Mutating a minibinder against UbiT

The binder covers a surface of the bacterial ubiquinone biosynthesis accessory factor UbiT where greasy side chains from several helices, a strand and nearby loops lie alongside a scattering of arginines and lysines. It is a 75-residue minibinder with three helices.

Target sequence: MPLLNGIDQRIPLPLKQLAAEAPLNRLFSDAIAEGEFNDFEGRRIRLEINGGQPGITLGYWAGRLRVLNGPGEATIRGSVGAFRTLAERKQDPDQLFFQRRLVIEGDTELGLALKNLLDSLDWHLRLRDFLKPW

Starting binder: QPPLTPEERKEFYRLWEELEERFFIFMRLNPPNAGYAFIFLLLLRDILFSNPDRESIEVLKEFIEEMDELIEESQ

Predicted structure:
């Protein structure tokens, strides 16, 4: 049953925040408490689909990951499949970038810092984490 | 990644409808989670329809399997 036939080209920011902030902060709560995200205070990194307008900009301040609109200092761009592979830890992130399935634009050092942090942490992000965030 | 053929595009739309149906089943079985599920379904539509390719078809198949697992766990 196609309930979304009247396609809205953009999802409002408050809805992105409701959908993504709670799961992300739960997923990384231990890392946040241990100060692993402190070097990202006030920095902004955009995640964006190839050729597309859908994306989120990640920020960090006051002990929380934030979901924002607008540009980041760095942009990580790739296909939906590439981001899924990264999120589910199905492939080494270095391989995704080597194969150009994910590309960093802008502040490359910042983008690589995020990649390295995510690689160092014990996490998996699956569809269930967004649907049952508890 | 090459663009989808007309046949692959029809398959993409069919799989999306199957995924959408599973989200509504999940929402009926899990009222406390229904709001998150609906909002996330809107995000998935935006993401998956932006530039669909063969990997998008595989992502849909995998999401359908994950939703079937969640639905089964909810019963």

All structures and binding outcomes here are computed, not measured. Each variant is compared with the parent, the best design so far, and its mutations carry forward only if it replaces that parent. Residues belong to the binder unless identified as the target's.

1. Does a variant with Asn33→Tyr, Asp46→Leu and Glu62→Trp bind worse than the parent? Result: Yes, it is predicted to be far worse. In the parent, Asn33 hydrogen-bonds to the backbone of target Leu131, Asp46 rests against target Pro54, and Glu62 forms salt bridges with target Arg84 and Lys90. Tryptophan cannot supply that negative charge, but the variant has no reliable modelled pose, so the damage cannot be traced to one position.

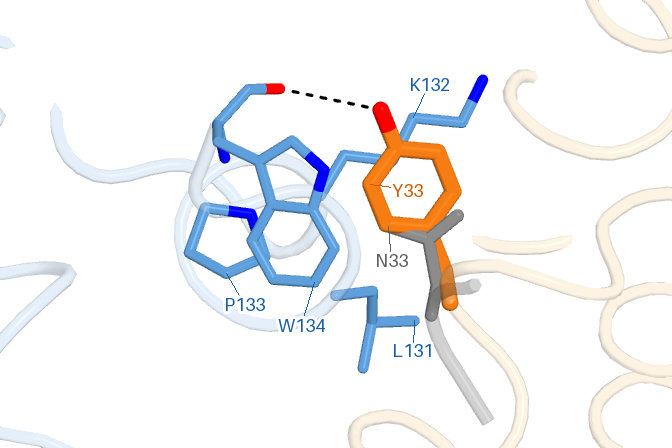
Asn33→Tyr near target Leu131 to Trp134, with the old side chain gray, the new one orange and target residues blue. Only one of the repeated predictions is pictured each time, with dashes for its possible hydrogen bonds; the discussion ignores those that don't recur across predictions.

2. Is there any binding benefit from Tyr36→His and Ile47→Phe? Result: Yes, a predicted benefit, and this variant becomes the parent. In helix 2, Tyr36 lay against target Pro133, whereas histidine hydrogen-bonds to the backbone of target Leu18 and Phe130. Phe47 keeps isoleucine's contacts with target Ile49 and Pro54 and trades target Val80 for Gly55. A flat ring plausibly suits the exposed backbone of a glycine, though either mutation could be responsible.

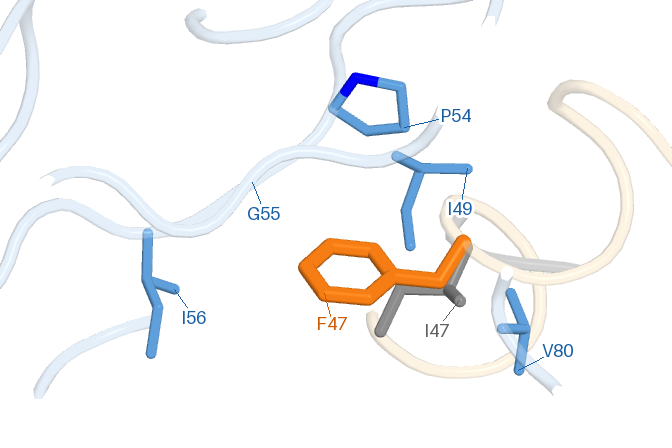
Ile47→Phe beside target Ile49, Pro54, Gly55 and Val80.

3. How do Phe26→Val and Asp53→Asn alter recognition of the target? Result: Predicted recognition worsens. Phe26, in helix 1, leans on target Leu131, while the shorter valine finds no lasting partner. Phe40 also loses contact with that leucine. Asp53, in a loop, only grazed target Ser79, and asparagine makes no stable contact. Thinner cover over target Leu131 is a possible cause.

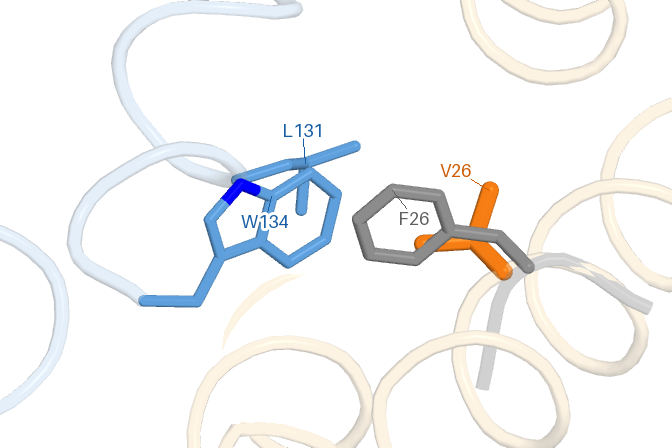
Phe26→Val with target Leu131 and Trp134.

4. Are Asn33→Trp and Glu62→Asp tolerated without loss of affinity? Result: Yes, predicted affinity is about unchanged. Trp33 gives up the backbone hydrogen bond to target Leu131 but lies against target Lys132 and Trp134, which may compensate. In helix 3, Asp62 is shorter than glutamate yet keeps both salt bridges, to target Arg84 and Lys90.

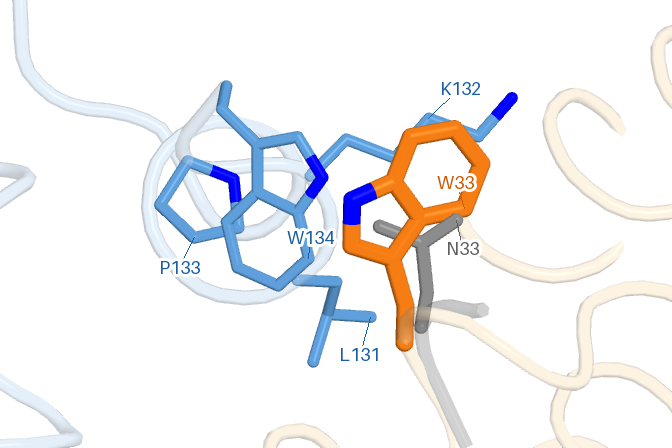
Asn33→Trp beside target Leu131, Lys132 and Trp134.

5. Do His36→Asn and Met67→Ala make this a better binder? Result: No, it is predicted to be much the same. Asn36 loses histidine's backbone hydrogen bonds and touches target Trp134 instead. Met67 covered target Leu127 and Leu131, while alanine hardly reaches the first. Neither parental side chain seems essential, although new contacts, such as Leu42 against target Ile11, may offset the losses.

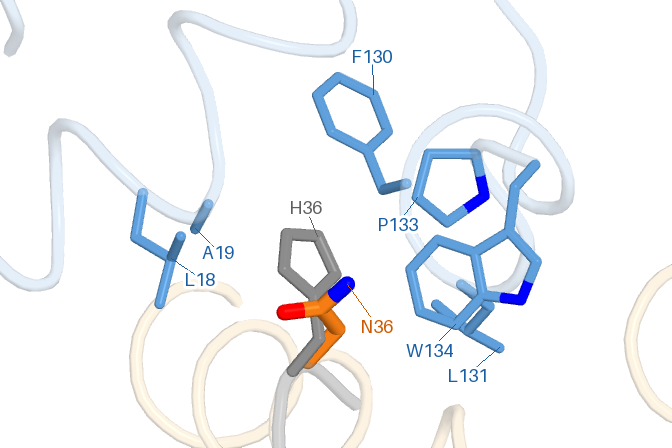
His36→Asn among target Leu18, Phe130 and Trp134.

6. Is the binder improved by Glu55→Leu and Glu73→Gln? Result: It appears not; predicted binding falls sharply. These mutations remove an acid from each end of helix 3. Leu55 still touches target Gly81 and Arg101, but loses the salt bridge to that arginine and the hydrogen bond to target Ser79. Gln73 merely brushes target Arg128, with which glutamate paired. The lost charge pairs probably matter, in unknown proportions.

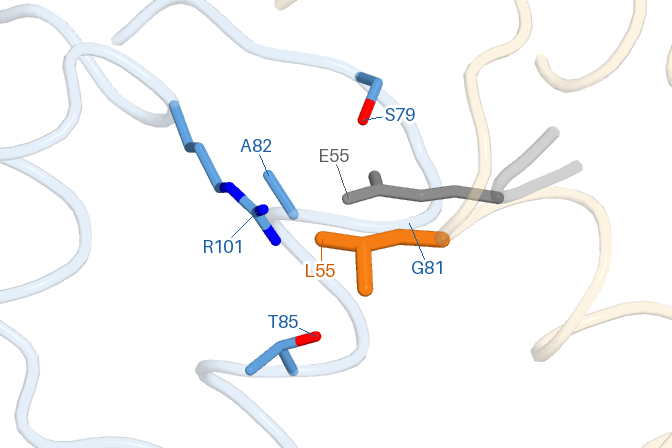
Glu55→Leu near target Ser79, Gly81 and Arg101.

7. Does a variant with Leu42→Phe, Asp46→Lys and Leu48→Asn bind worse than the parent? Result: Yes, far worse in the prediction. In the parent, Leu42 and Asp46 border target Ile11, and Leu48 sits on target Val80. Added bulk, a reversed charge and a polar group facing a valine could each disturb helix 2, but no dependable pose emerges to tell them apart.

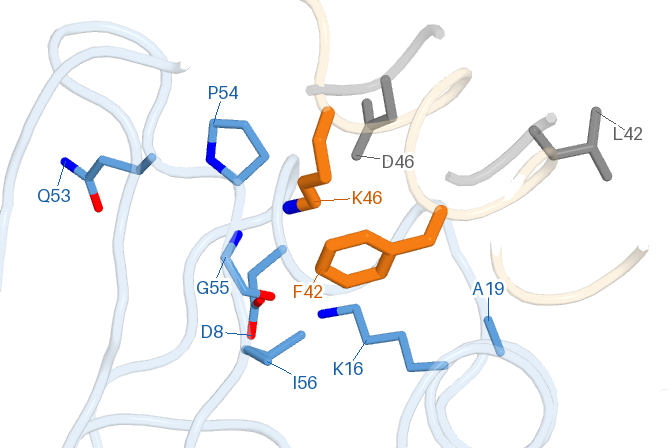
Asp46→Lys and Leu42→Phe, overlaid on the parent's pose, near target Asp8, Lys16, Ala19 and Pro54.

8. Do Phe26→Tyr and Leu48→Phe bring any binding benefit? Result: The prediction shows little benefit or harm. Tyr26 preserves the contact with target Leu131, and Phe48 the one with target Val80, so both sites seem to accept a larger, mostly nonpolar side chain. The hydrogen bonds from Asn33 and Glu55 disappear without an evident net cost.

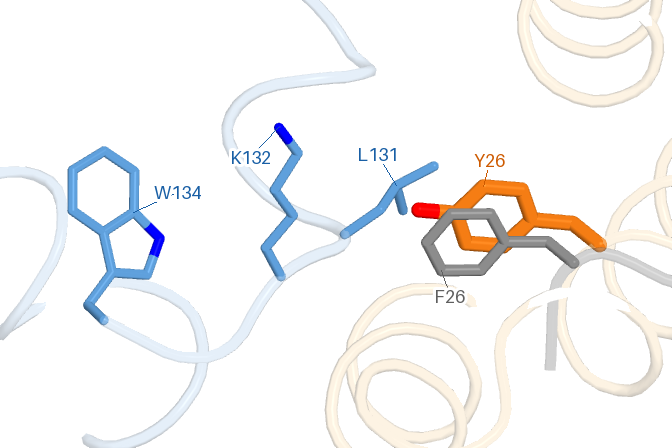
Phe26→Tyr with target Leu131, Lys132 and Trp134.

9. How do Phe26→Ile and Leu70→Phe alter recognition? Result: Predicted recognition is essentially unchanged. Ile26 scarcely reaches target Leu131, and Phe40 loses it. However, Phe70 keeps leucine's contact with target Arg128 and extends to target Leu131. The new ring may replace the lost cover, which would explain why shortening residue 26 is tolerated here but not in variant 3.

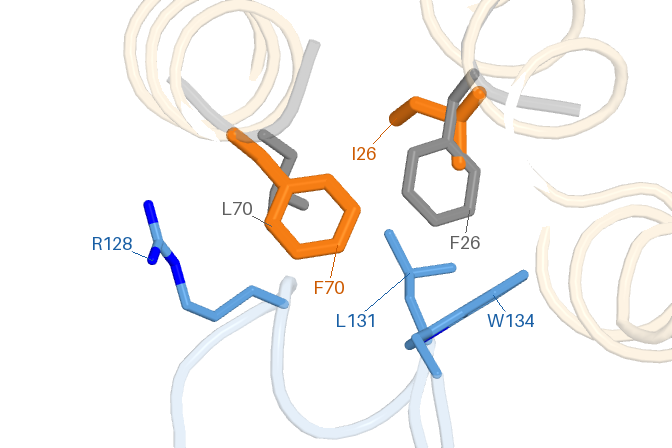
Leu70→Phe and Phe26→Ile around target Arg128, Leu131 and Trp134.

10. Are His36→Tyr and Val59→Asp tolerated without loss of affinity? Result: Yes, computed affinity stays about level. The restored tyrosine exchanges backbone hydrogen bonds for packing against target Leu18, Pro133 and Trp134. Val59 simply touched target Arg84, whereas aspartate forms a salt bridge with it and hydrogen-bonds to the backbone of target Gly81. Glu62 loses both its salt bridges, so one acid seems to stand in for another.

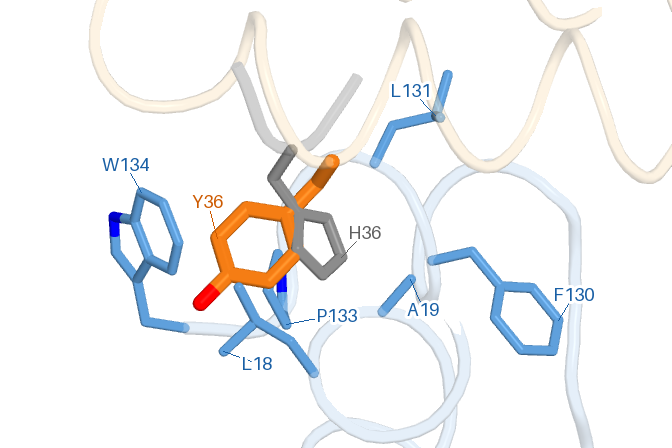
His36→Tyr among target Leu18, Pro133 and Trp134.

11. Do Phe23→Ser, Leu70→Tyr and Glu73→Tyr make this a better binder? Result: No, a much worse one is predicted. Serine lacks the ring that helix 1 laid on target Leu131, and Tyr73 forfeits the salt bridge to target Arg128 without settling elsewhere. Tyr70 touches both of those target residues, as phenylalanine did in variant 9, making the other two mutations likelier causes.

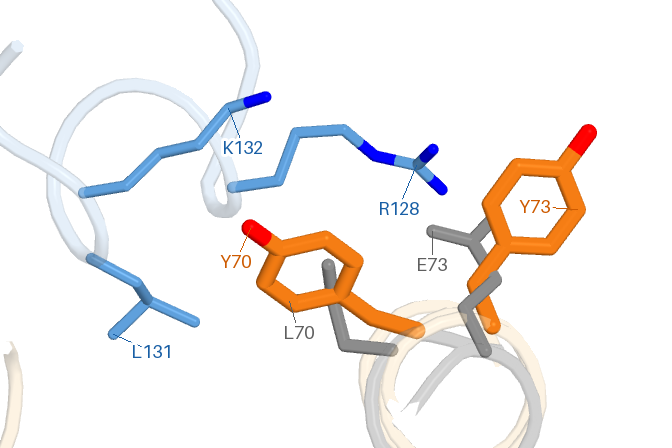
Leu70→Tyr and Glu73→Tyr near target Arg128, Leu131 and Lys132.

12. Is the binder improved by Asn33→Leu and Glu66→Tyr? Result: Apparently not; predicted binding is much poorer. The parent's Asn33 and Glu66 hydrogen-bond to the backbone of target Leu131 and Leu127, respectively, but the variant cannot be placed with confidence. Since position 33 lost its bond harmlessly in variant 4, suspicion leans toward the bulky, neutral Tyr66, without proof.

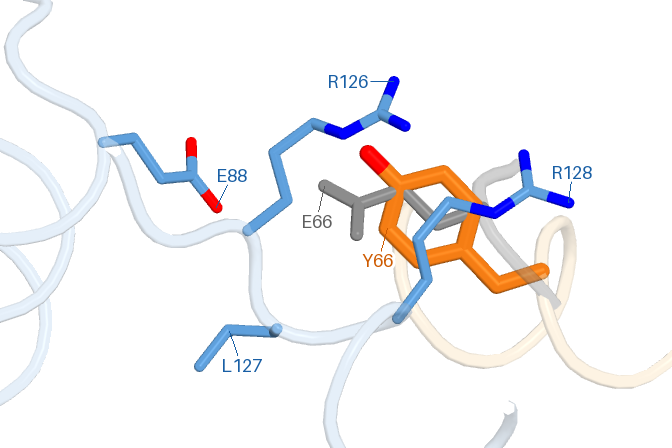
Glu66→Tyr near target Glu88, Arg126, Leu127 and Arg128.

13. Does a variant with Glu62→Lys and Leu70→Gln bind worse than the parent? Result: Yes, it is predicted to be worse. Lys62 still touches target Arg84, but puts a positive charge where glutamate paired with that arginine and target Lys90. Gln70 keeps the contact with target Arg128 and adds target Leu131, though its amide is a poor match for leucine. Charge reversal is a plausible cause, but is not tested alone.

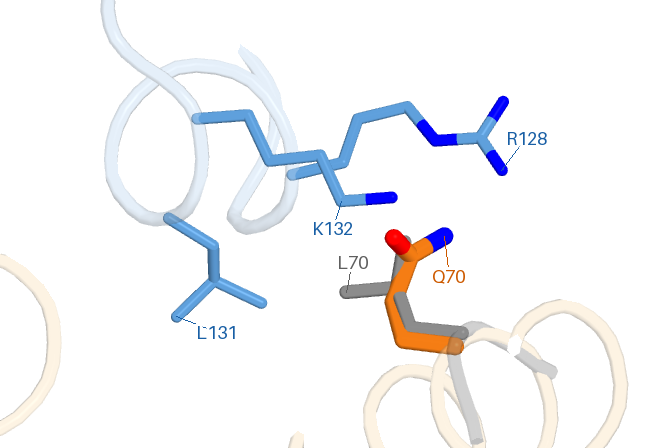
Leu70→Gln beside target Arg128, Leu131 and Lys132.

14. Is there any binding benefit from His36→Tyr, Asp46→Asn and Phe47→Ile? Result: None; together they are a predicted liability. Tyr36 again swaps hydrogen bonds for packing, and Asn46 touches target Ile11 as aspartate did. Ile47 keeps target Ile49 and regains target Val80, but leaves target Pro54 and Gly55. Because Tyr36 was tolerated in variant 10, this points to the value of Phe47, although Asn46 may contribute to the decline.

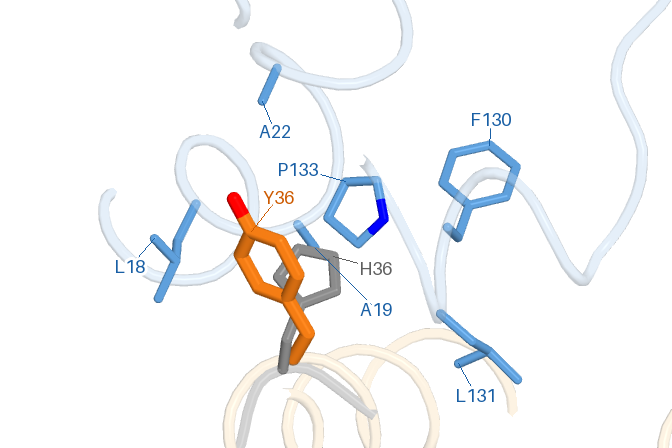
His36→Tyr with target Leu18, Phe130 and Pro133.

15. How do Phe23→His and Glu73→Tyr alter recognition? Result: It worsens in the prediction. The smaller, more polar histidine only skims target Leu131, and Tyr73 again gives up the salt bridge to target Arg128. The decline is milder than in variant 11, perhaps because histidine retains a ring, though position 70 also differs. Every variant lacking Glu73 has fared worse, always with another mutation present.

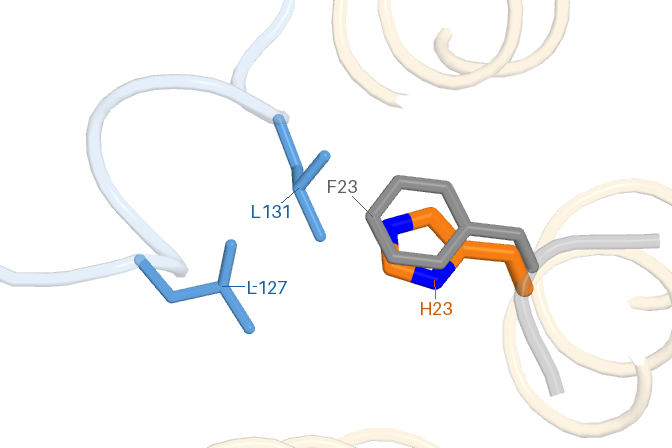
Phe23→His near target Leu127 and Leu131.

16. Are Asn33→Thr and Asp46→Thr tolerated without loss of affinity? Result: Yes, expected affinity hardly moves. Thr33 loses the backbone hydrogen bond and keeps only a faint contact with target Leu131, again suggesting that the bond is dispensable. Thr46 touches target Pro54 instead of target Ile11, so a negative charge does not seem obligatory here.

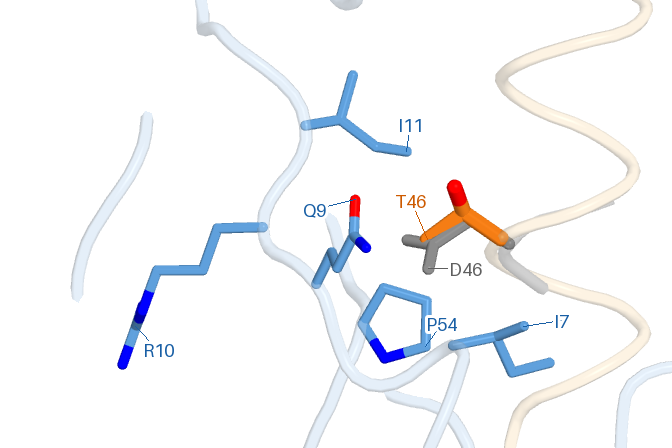
Asp46→Thr near target Ile11 and Pro54.

17. Do Glu55→Gln, Met67→Glu and Glu69→Pro make this a better binder? Result: No, it is predicted to be far worse. No trustworthy pose is found, so explanations rest on the parent. Gln55 removes the charge paired with target Arg101, and Glu67 puts a charge where methionine met target Leu127 and Leu131. Glu69 only grazed target Arg128, but proline lacks a backbone amide hydrogen and could distort helix 3.

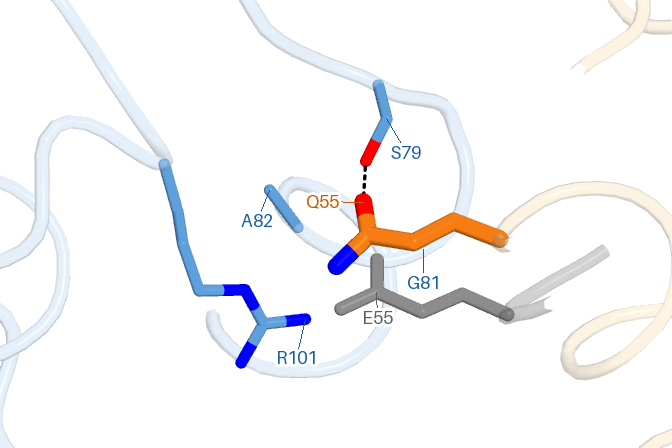
Glu55→Gln near target Ser79, Gly81 and Arg101.

18. Is the binder improved by Asp46→Trp, Ser50→Asp and Glu69→Gln? Result: It seems not; predicted binding declines. Trp46 spreads beyond target Ile11 to target Asp8, Arg10, Lys16 and Pro54. Asp50 still touches target Pro54, and Gln69 remains at the fringe of target Arg128. His36 loses one hydrogen bond, but that was tolerated in variant 16. The contacts do not explain this outcome: touching more of the target is no guarantee of improvement.

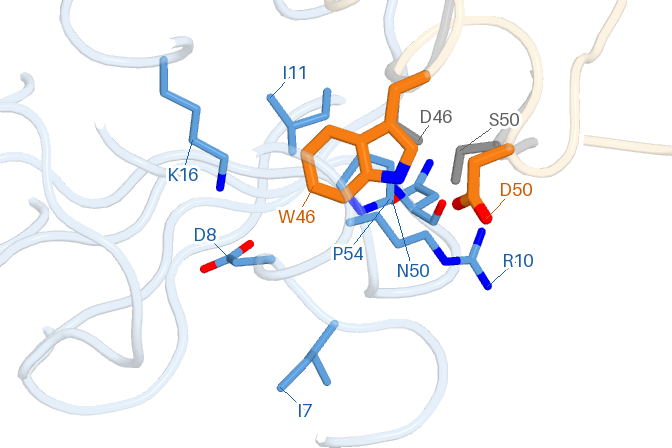
Asp46→Trp and Ser50→Asp near target Asp8, Arg10, Ile11, Lys16 and Pro54.

19. Does a variant with Ile39→Ala, Leu42→Val and Phe63→Asp bind worse than the parent? Result: No, it is predicted to bind better and becomes the parent. Ile39 touched only target Leu15, whereas alanine also meets target Leu18 and Ala19. Val42 fits against target Ile11 and Leu15, where leucine made only a glancing contact with the first. Smaller side chains may let helix 2 settle closer. Asp63 turns phenylalanine's packing against target Arg84 into a salt bridge, taking over from Glu62, and still touches target Leu127. The three contributions cannot be separated.

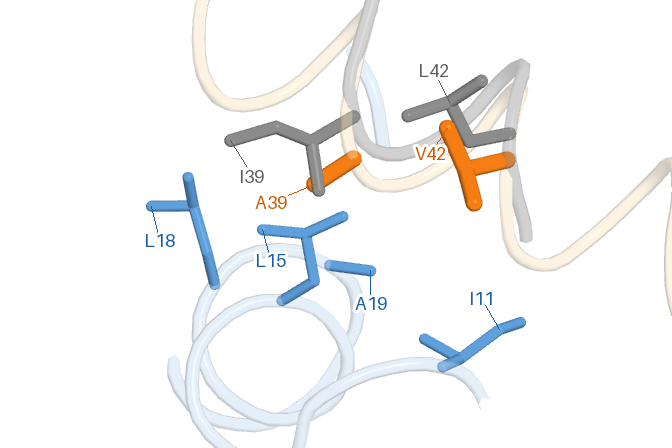
Ile39→Ala and Leu42→Val against target Ile11, Leu15, Leu18 and Ala19.

Variant 19 is the best design overall, with a confidently modelled interface and far better predicted binding than the start. It carries Tyr36→His, Ile39→Ala, Leu42→Val, Ile47→Phe and Phe63→Asp.

Final binder: QPPLTPEERKEFYRLWEELEERFFIFMRLNPPNAGHAFAFLVLLRDFLFSNPDRESIEVLKEDIEEMDELIEESQ

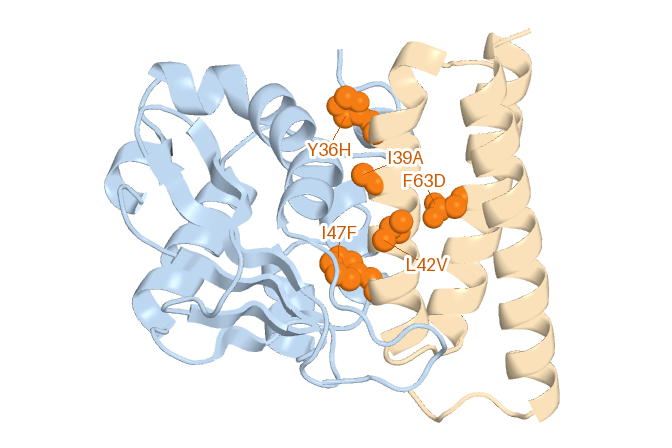
The final complex, with the target pale blue, the binder pale orange and side chains that differ from the start as orange spheres.

The predictions favor a binder that covers UbiT's greasy patches and meets its basic residues with acids, though each preference is inferred from mutations made in combination. Phe23, Phe26, Phe40 and Met67 cover target Leu131, with Phe40 and Met67 also reaching target Leu127. Position 47 appears to prefer an aromatic ring against target Ile49, Pro54 and Gly55, and position 48 a hydrophobic side chain on target Val80. Small nonpolar residues at 39 and 42 suit the surface around target Leu15.

Along helix 3, the predictions favor Glu55 facing target Arg101, acids at 62 and 63 facing target Lys90 and Arg84, and Glu66 and Glu73 near target Arg126 and Arg128. Positions 33 and 36 accept several side chains. The changes to avoid are neutralizing or reversing those acids, shrinking the rings of helix 1 without replacing their cover, placing large residues at 46, and putting charge at 67 or proline within helix 3.